A phenylalanine set among arginines marks this site on a transcriptional regulator protein from Hyphomicrobiales.

Target sequence: MTSQTNMIPAPPISPGDVLRDKFLVNLTQDQLAQAMRVSRFSVNQIVNGRRSLTAEMALRLSKVTSTTCDYWLNLQRAVDVYEARLKLKDELSALEVLRPETPKAELLHDLPED

The starting design, an 87-residue minibinder, meets it with helices 2 and 4: SIEEEIALTKKLIAFAEEVAARPGITAFDLNEAEEMKEAFEFLLELLEAAASGELEEVVAGRSEENLEESLEIIEEEAEEFVEKYGQ

All structures and binding effects here are computed, not measured, and may be mistaken. Each trial alters the current lead, initially the starting design. Residues belong to the binder unless marked as the target's.

Problem: E38 and E80 form salt bridges with target R51 and R40 respectively, and A39 touches target F41. Could you tell me whether E38Y, A39F and E80W improve predicted affinity?

Solution: No, it drops, and no reliable pose emerges. Lost charge pairs or added bulk may be responsible.

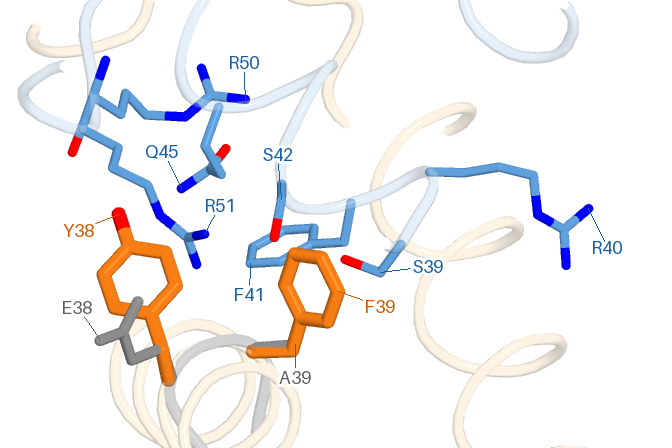
A39F and E38Y near target F41 and R51, with old side chains gray, new ones orange and target residues blue. Only one of the repeated predictions is pictured each time, with dashes for its possible hydrogen bonds; some don't hold up in repeat predictions, and the text doesn't count them.

Problem: E38 pairs with target R51, while I73 lies against target R40, F41 and N44. Do E38V and I73D improve binding, or are they a liability?

Solution: They are a predicted liability, leaving the pose uncertain. Aspartate probably suits the aromatic surface poorly.

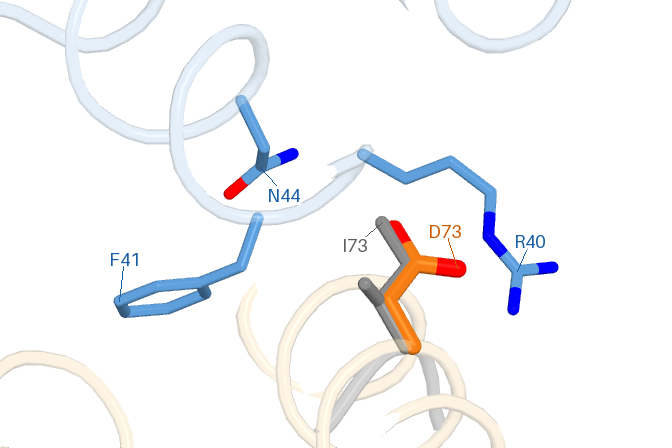
I73D beside target R40, F41 and N44.

Problem: E35 hydrogen-bonds to target S39 and S42, and S70 to target N44 and R50. Good or bad for binding: E35L with S70M?

Solution: Bad, as modelled, with no dependable placement. Leucine cannot supply glutamate's hydrogen bonds, which may matter.

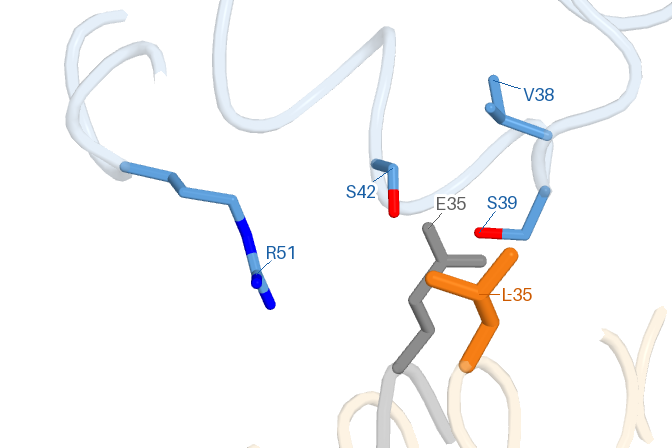
E35L beside target S39 and S42.

Problem: E35 bonds to the target serines, and F42 rests on target F41 and R50. Would you say E35L and F42E improve affinity?

Solution: No, predicted affinity falls and the pose is unresolved, perhaps because both polar bonds and ring packing are sacrificed.

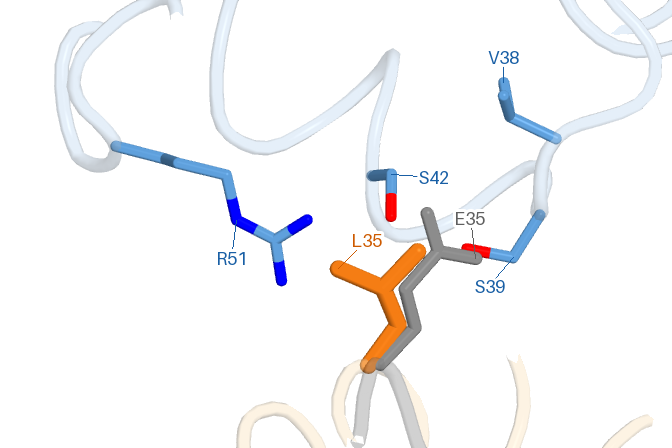
E35L near target V38, S39 and S42.

Problem: E38 pairs with target R51, and E69 hydrogen-bonds to target N44. Are E38V and E69L a help or a liability?

Solution: A liability, by prediction. The binder has no clear placement, possibly for want of those polar links.

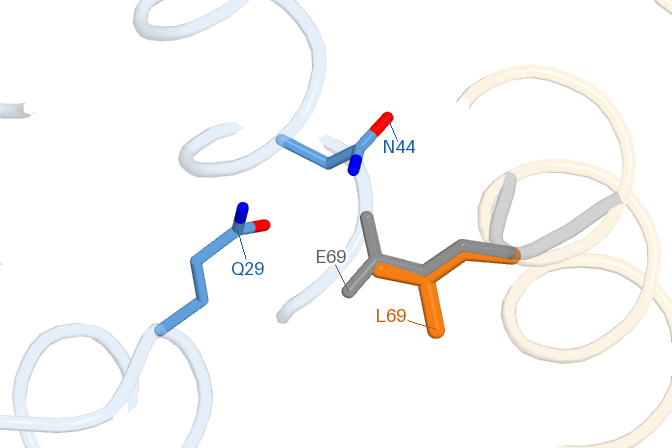
E69L beside target Q29 and N44.

Problem: T9 has no stable contact, E35 bonds to the target serines, and E77 engages the charge of target R40 and the backbone of target R40 and F41. Good or bad: T9A, E35L and E77L?

Solution: Bad for predicted binding, with no trustworthy pose. Neither leucine side chain can hydrogen-bond to the target backbone, a likely cost.

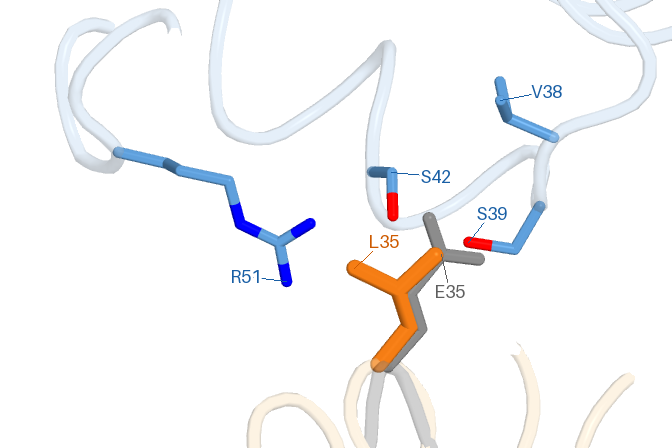
E35L among target V38, S39, S42 and R51.

Problem: A39 and F42 both touch target F41. Can you tell whether A39M and F42I improve affinity?

Solution: Computed affinity drops, and the pose is doubtful. Both replacements are hydrophobic, so shape probably matters here too.

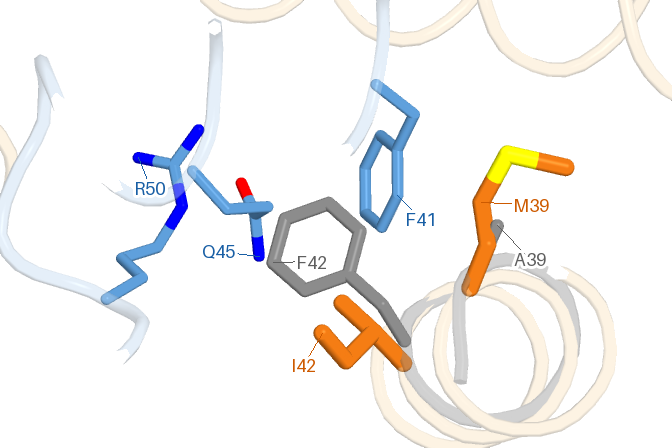
F42I and A39M around target F41.

Problem: F28 grazes target R37, and E38 forms its salt bridge with target R51. Do F28E and E38Q help binding or hinder it?

Solution: They improve predicted binding, and both enter the current lead. Q38 hydrogen-bonds to target R51, R62 settles against target R50, and E28 has no lasting partner. A neutral amide seems sufficient at position 38, though either change could explain the gain.

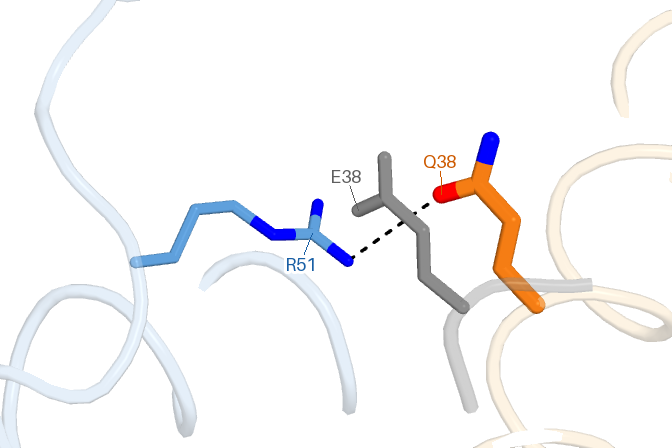
E38Q beside target R51.

Problem: Neither N31 in helix 2 nor A60 in a loop touches the target consistently. Good or bad: N31F with A60E?

Solution: Good, as modelled, and both are kept. F31 packs against target V38, E56 and R60, while E60 finds no partner and R62 loosens from target R50. The ring's new packing is the likelier cause, though it is not tested alone.

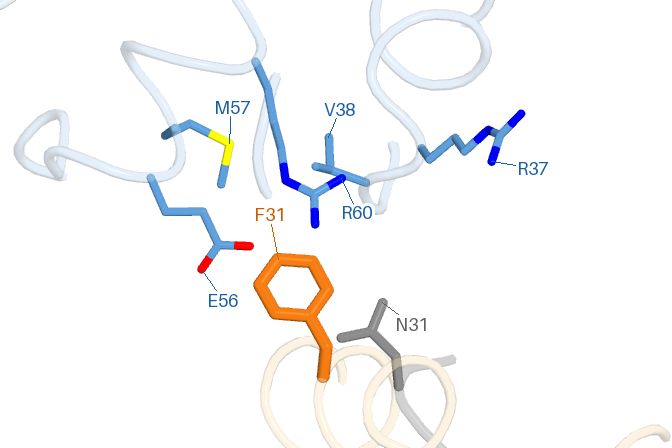
N31F near target V38, E56 and R60.

Problem: A27 has no stable contact, F42 rests on target F41 and R50, and R62 brushes target N48. Could you say whether A27P, F42Y and R62W improve affinity?

Solution: No, predicted affinity drops. Y42 meets target F41 and Q45, W62 meets target R50, and E35 gains a salt bridge to target R51. These contacts do not explain the loss; P27, still without a partner, might disturb helix 2.

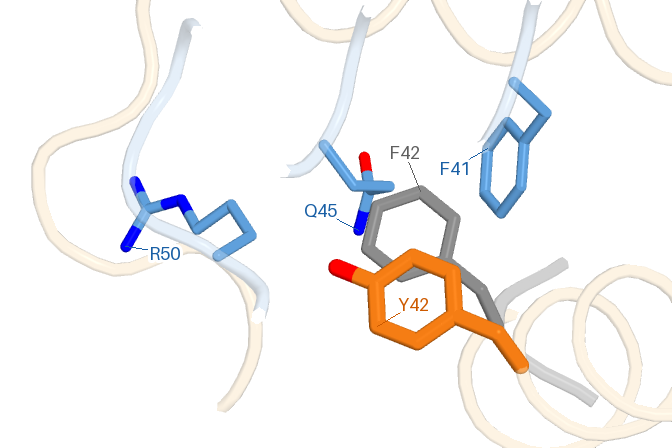
F42Y beside target F41, Q45 and R50.

Problem: S70 hydrogen-bonds to target N44 and R50, with F42 and R62 placed as before. Do F42Y, R62W and S70L improve binding, or are they a liability?

Solution: They improve predicted binding greatly, and all three join the current lead. Y42 and W62 repeat their contacts from the previous trial, while L70 presses on target F41. Fuller burial of that ring plausibly helps, but the absence of A27P may also contribute.

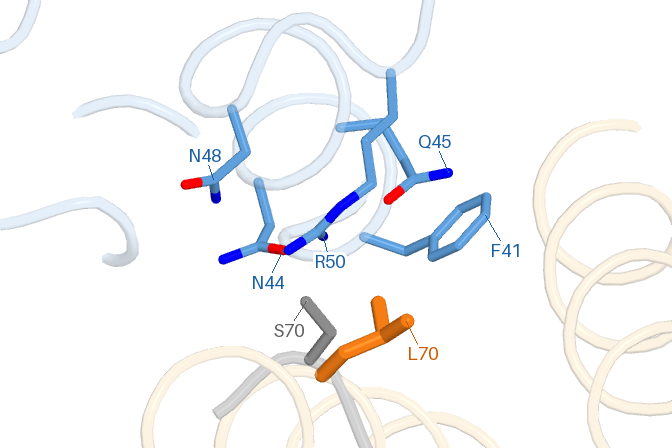
S70L near target F41, N44 and R50.

Problem: F31 covers target V38, E56 and R60, while Y42 and L70 flank target F41. Good or bad: F31N, Y42F and L70S?

Solution: Very bad, by prediction. The binder shifts: N31 has no steady partner, F42 moves to target N48 and R50, S70 bonds to target Q29, N44 and N48, and E35 releases target S39. Together, the three replaced residues appear to hold the binder in register.

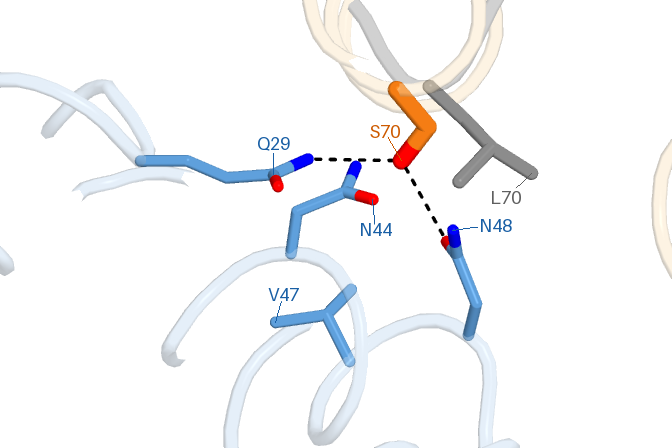
L70S near target Q29, N44 and N48.

Problem: F31 sits on the patch around target V38, and W62 on target R50. Would you expect F31E and W62K to improve affinity?

Solution: No, computed affinity falls steeply, with no settled pose. Flexible charged side chains probably cannot replace broad rings.

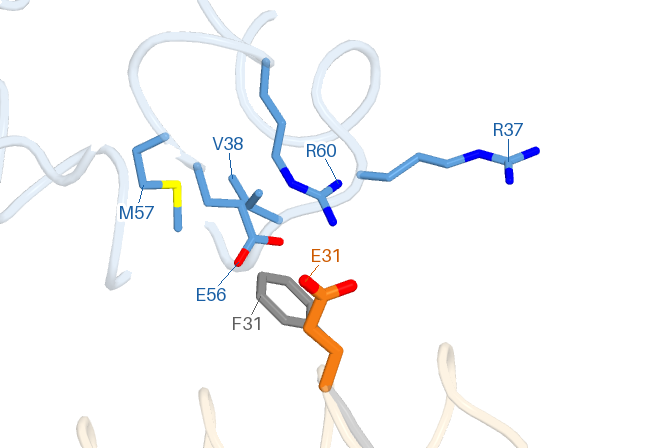
F31E near target V38, E56 and R60.

Problem: Y42 touches target F41 and Q45, and E69 bonds to target N44. Are Y42N and E69R an asset or a liability?

Solution: A severe predicted liability. N42 touches only target F41, and R69 pairs with target D30. That salt bridge apparently cannot repay the lost packing and hydrogen bond.

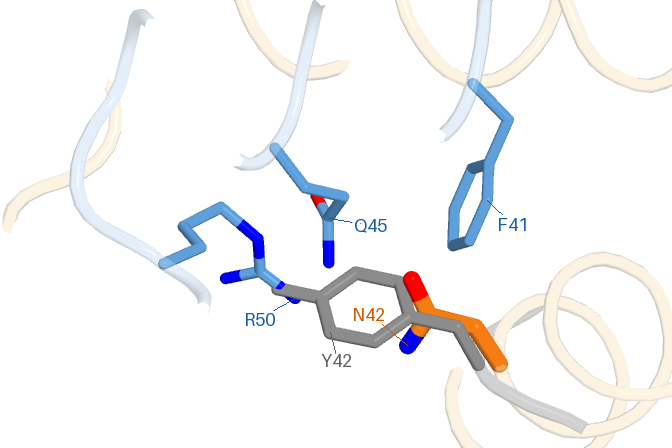
Y42N beside target F41 and Q45.

Problem: E69 bonds to target N44, and I73 contacts target R40, F41 and N44. Good or bad: E69I with I73Q?

Solution: Very bad in the model, and placement is unreliable. Exchanging polar and hydrophobic character likely mismatches both positions.

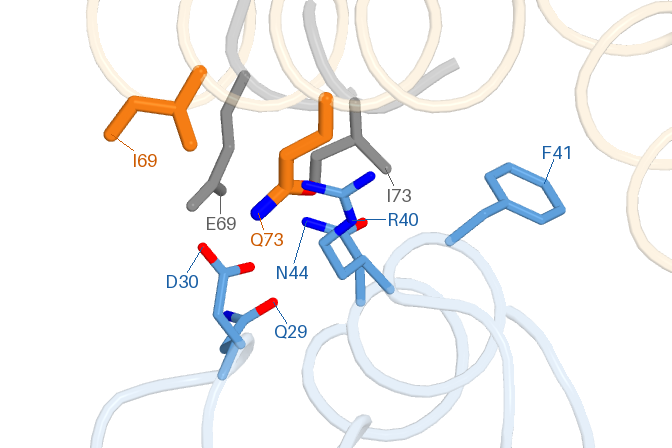
I73Q and E69I near target R40, F41 and N44.

Problem: A39 touches target F41, while N66 skims target N48 and R50. Please tell me whether A39I and N66W improve affinity.

Solution: No, predicted affinity drops sharply, without a credible pose. Crowding is plausible: every larger residue tried at position 39 accompanies a loss, though always alongside other changes.

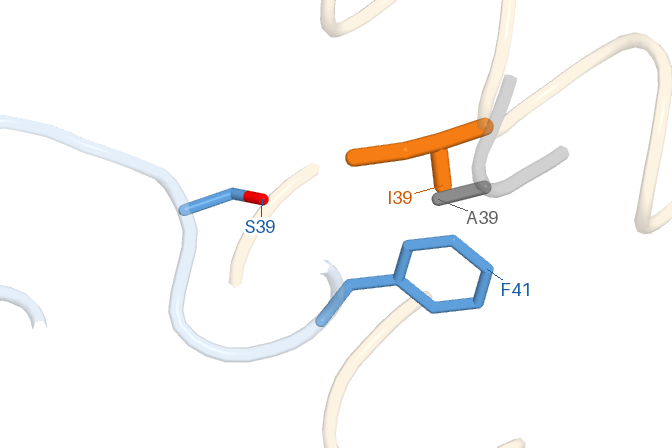
A39I beside target S39 and F41.

Problem: E35 bonds to the target serines, L70 touches target F41, and E76 pairs with target R40. Do E35I, L70K and E76G help or hurt?

Solution: They hurt predicted binding badly, leaving the pose undetermined. Hydrogen bonds, hydrophobic cover and a salt bridge are probably all forfeited.

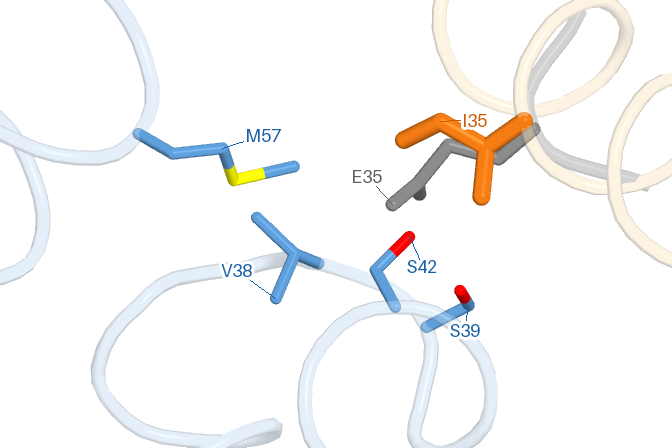
E35I near target V38, S39 and S42.

Problem: F31 covers target V38, E56 and R60, Q38 bonds to target R51, and E77 to the backbone of target R40 and F41. Good or bad: F31E, Q38D and E77M?

Solution: Very bad, as computed. D38 forms salt bridges with target R50 and R51, but E31 disengages and M77 merely touches target F41. The new charge pairs seem worth less than the lost packing and backbone bonds.

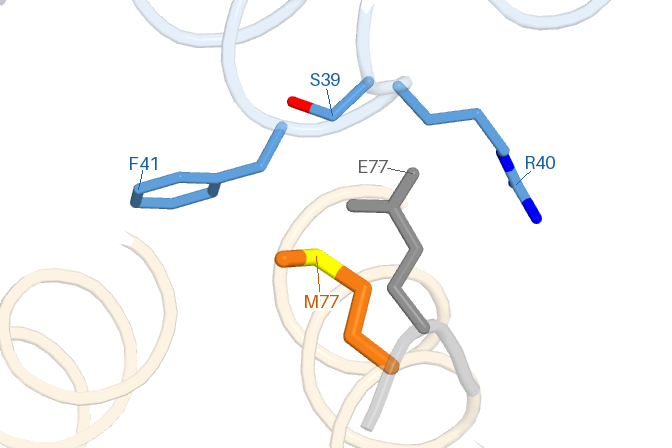
E77M beside target S39, R40 and F41.

Problem: E35 bonds to target S39 and S42, W62 rests on target R50, and N66 skims target N48 and R50. Could you tell me whether E35Q, W62M and N66E improve affinity?

Solution: No, predicted affinity drops. Q35 and M62 keep the same partners, and E66 pairs with target R50. However, Y42 leaves target Q45 and E69 loses its bond to target N44, which may outweigh the gains.

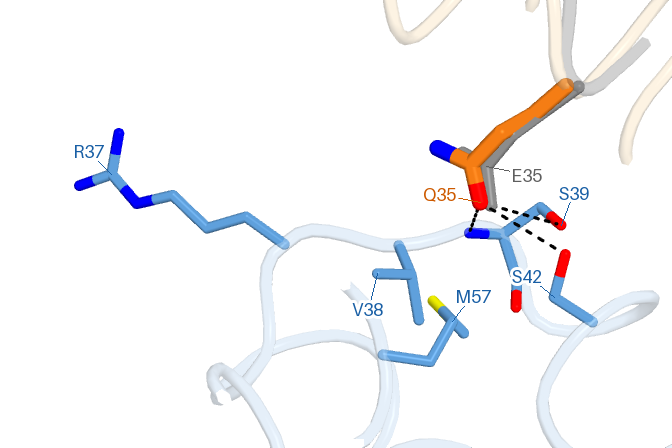
E35Q beside target V38, S39 and S42.

The best design carries F28E, N31F, E38Q, F42Y, A60E, R62W and S70L, and is predicted to bind far better than the start: SIEEEIALTKKLIAFAEEVAARPGITAEDLFEAEEMKQAFEYLLELLEAAASGELEEVVEGWSEENLEELLEIIEEEAEEFVEKYGQ

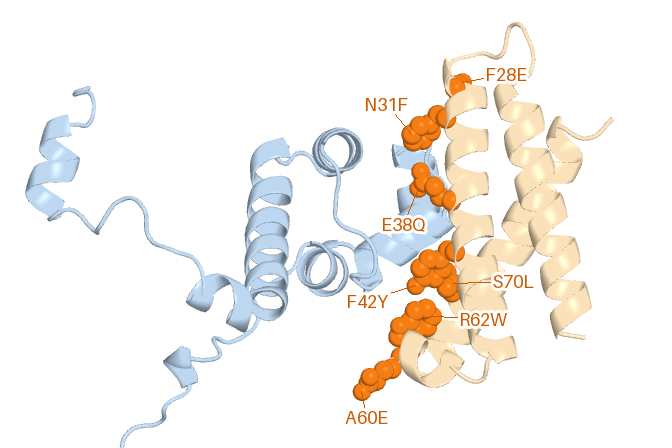
The whole complex, with the target pale blue, the binder pale orange and side chains changed from the start as orange spheres.

The predictions favor a close-fitting hydrophobic pocket for target F41, built from small A39, aromatic Y42 and aliphatic L70, I73 and I74. They also favor rings farther out, with F31 on target V38, E56 and R60, and W62 on target R50.

The favored polar contacts are E35 to target S39 and S42, Q38 to target R51, E69 to target N44, E76 to target R40, and E77 to the backbone of target R40 and F41.

Because changes come in groups, each position's preference is an inference. The predictions argue against bulk at 39, hydrophobic replacements at 35, 69 and 77, charge at 31, 70 and 73, and trading packing for extra salt bridges.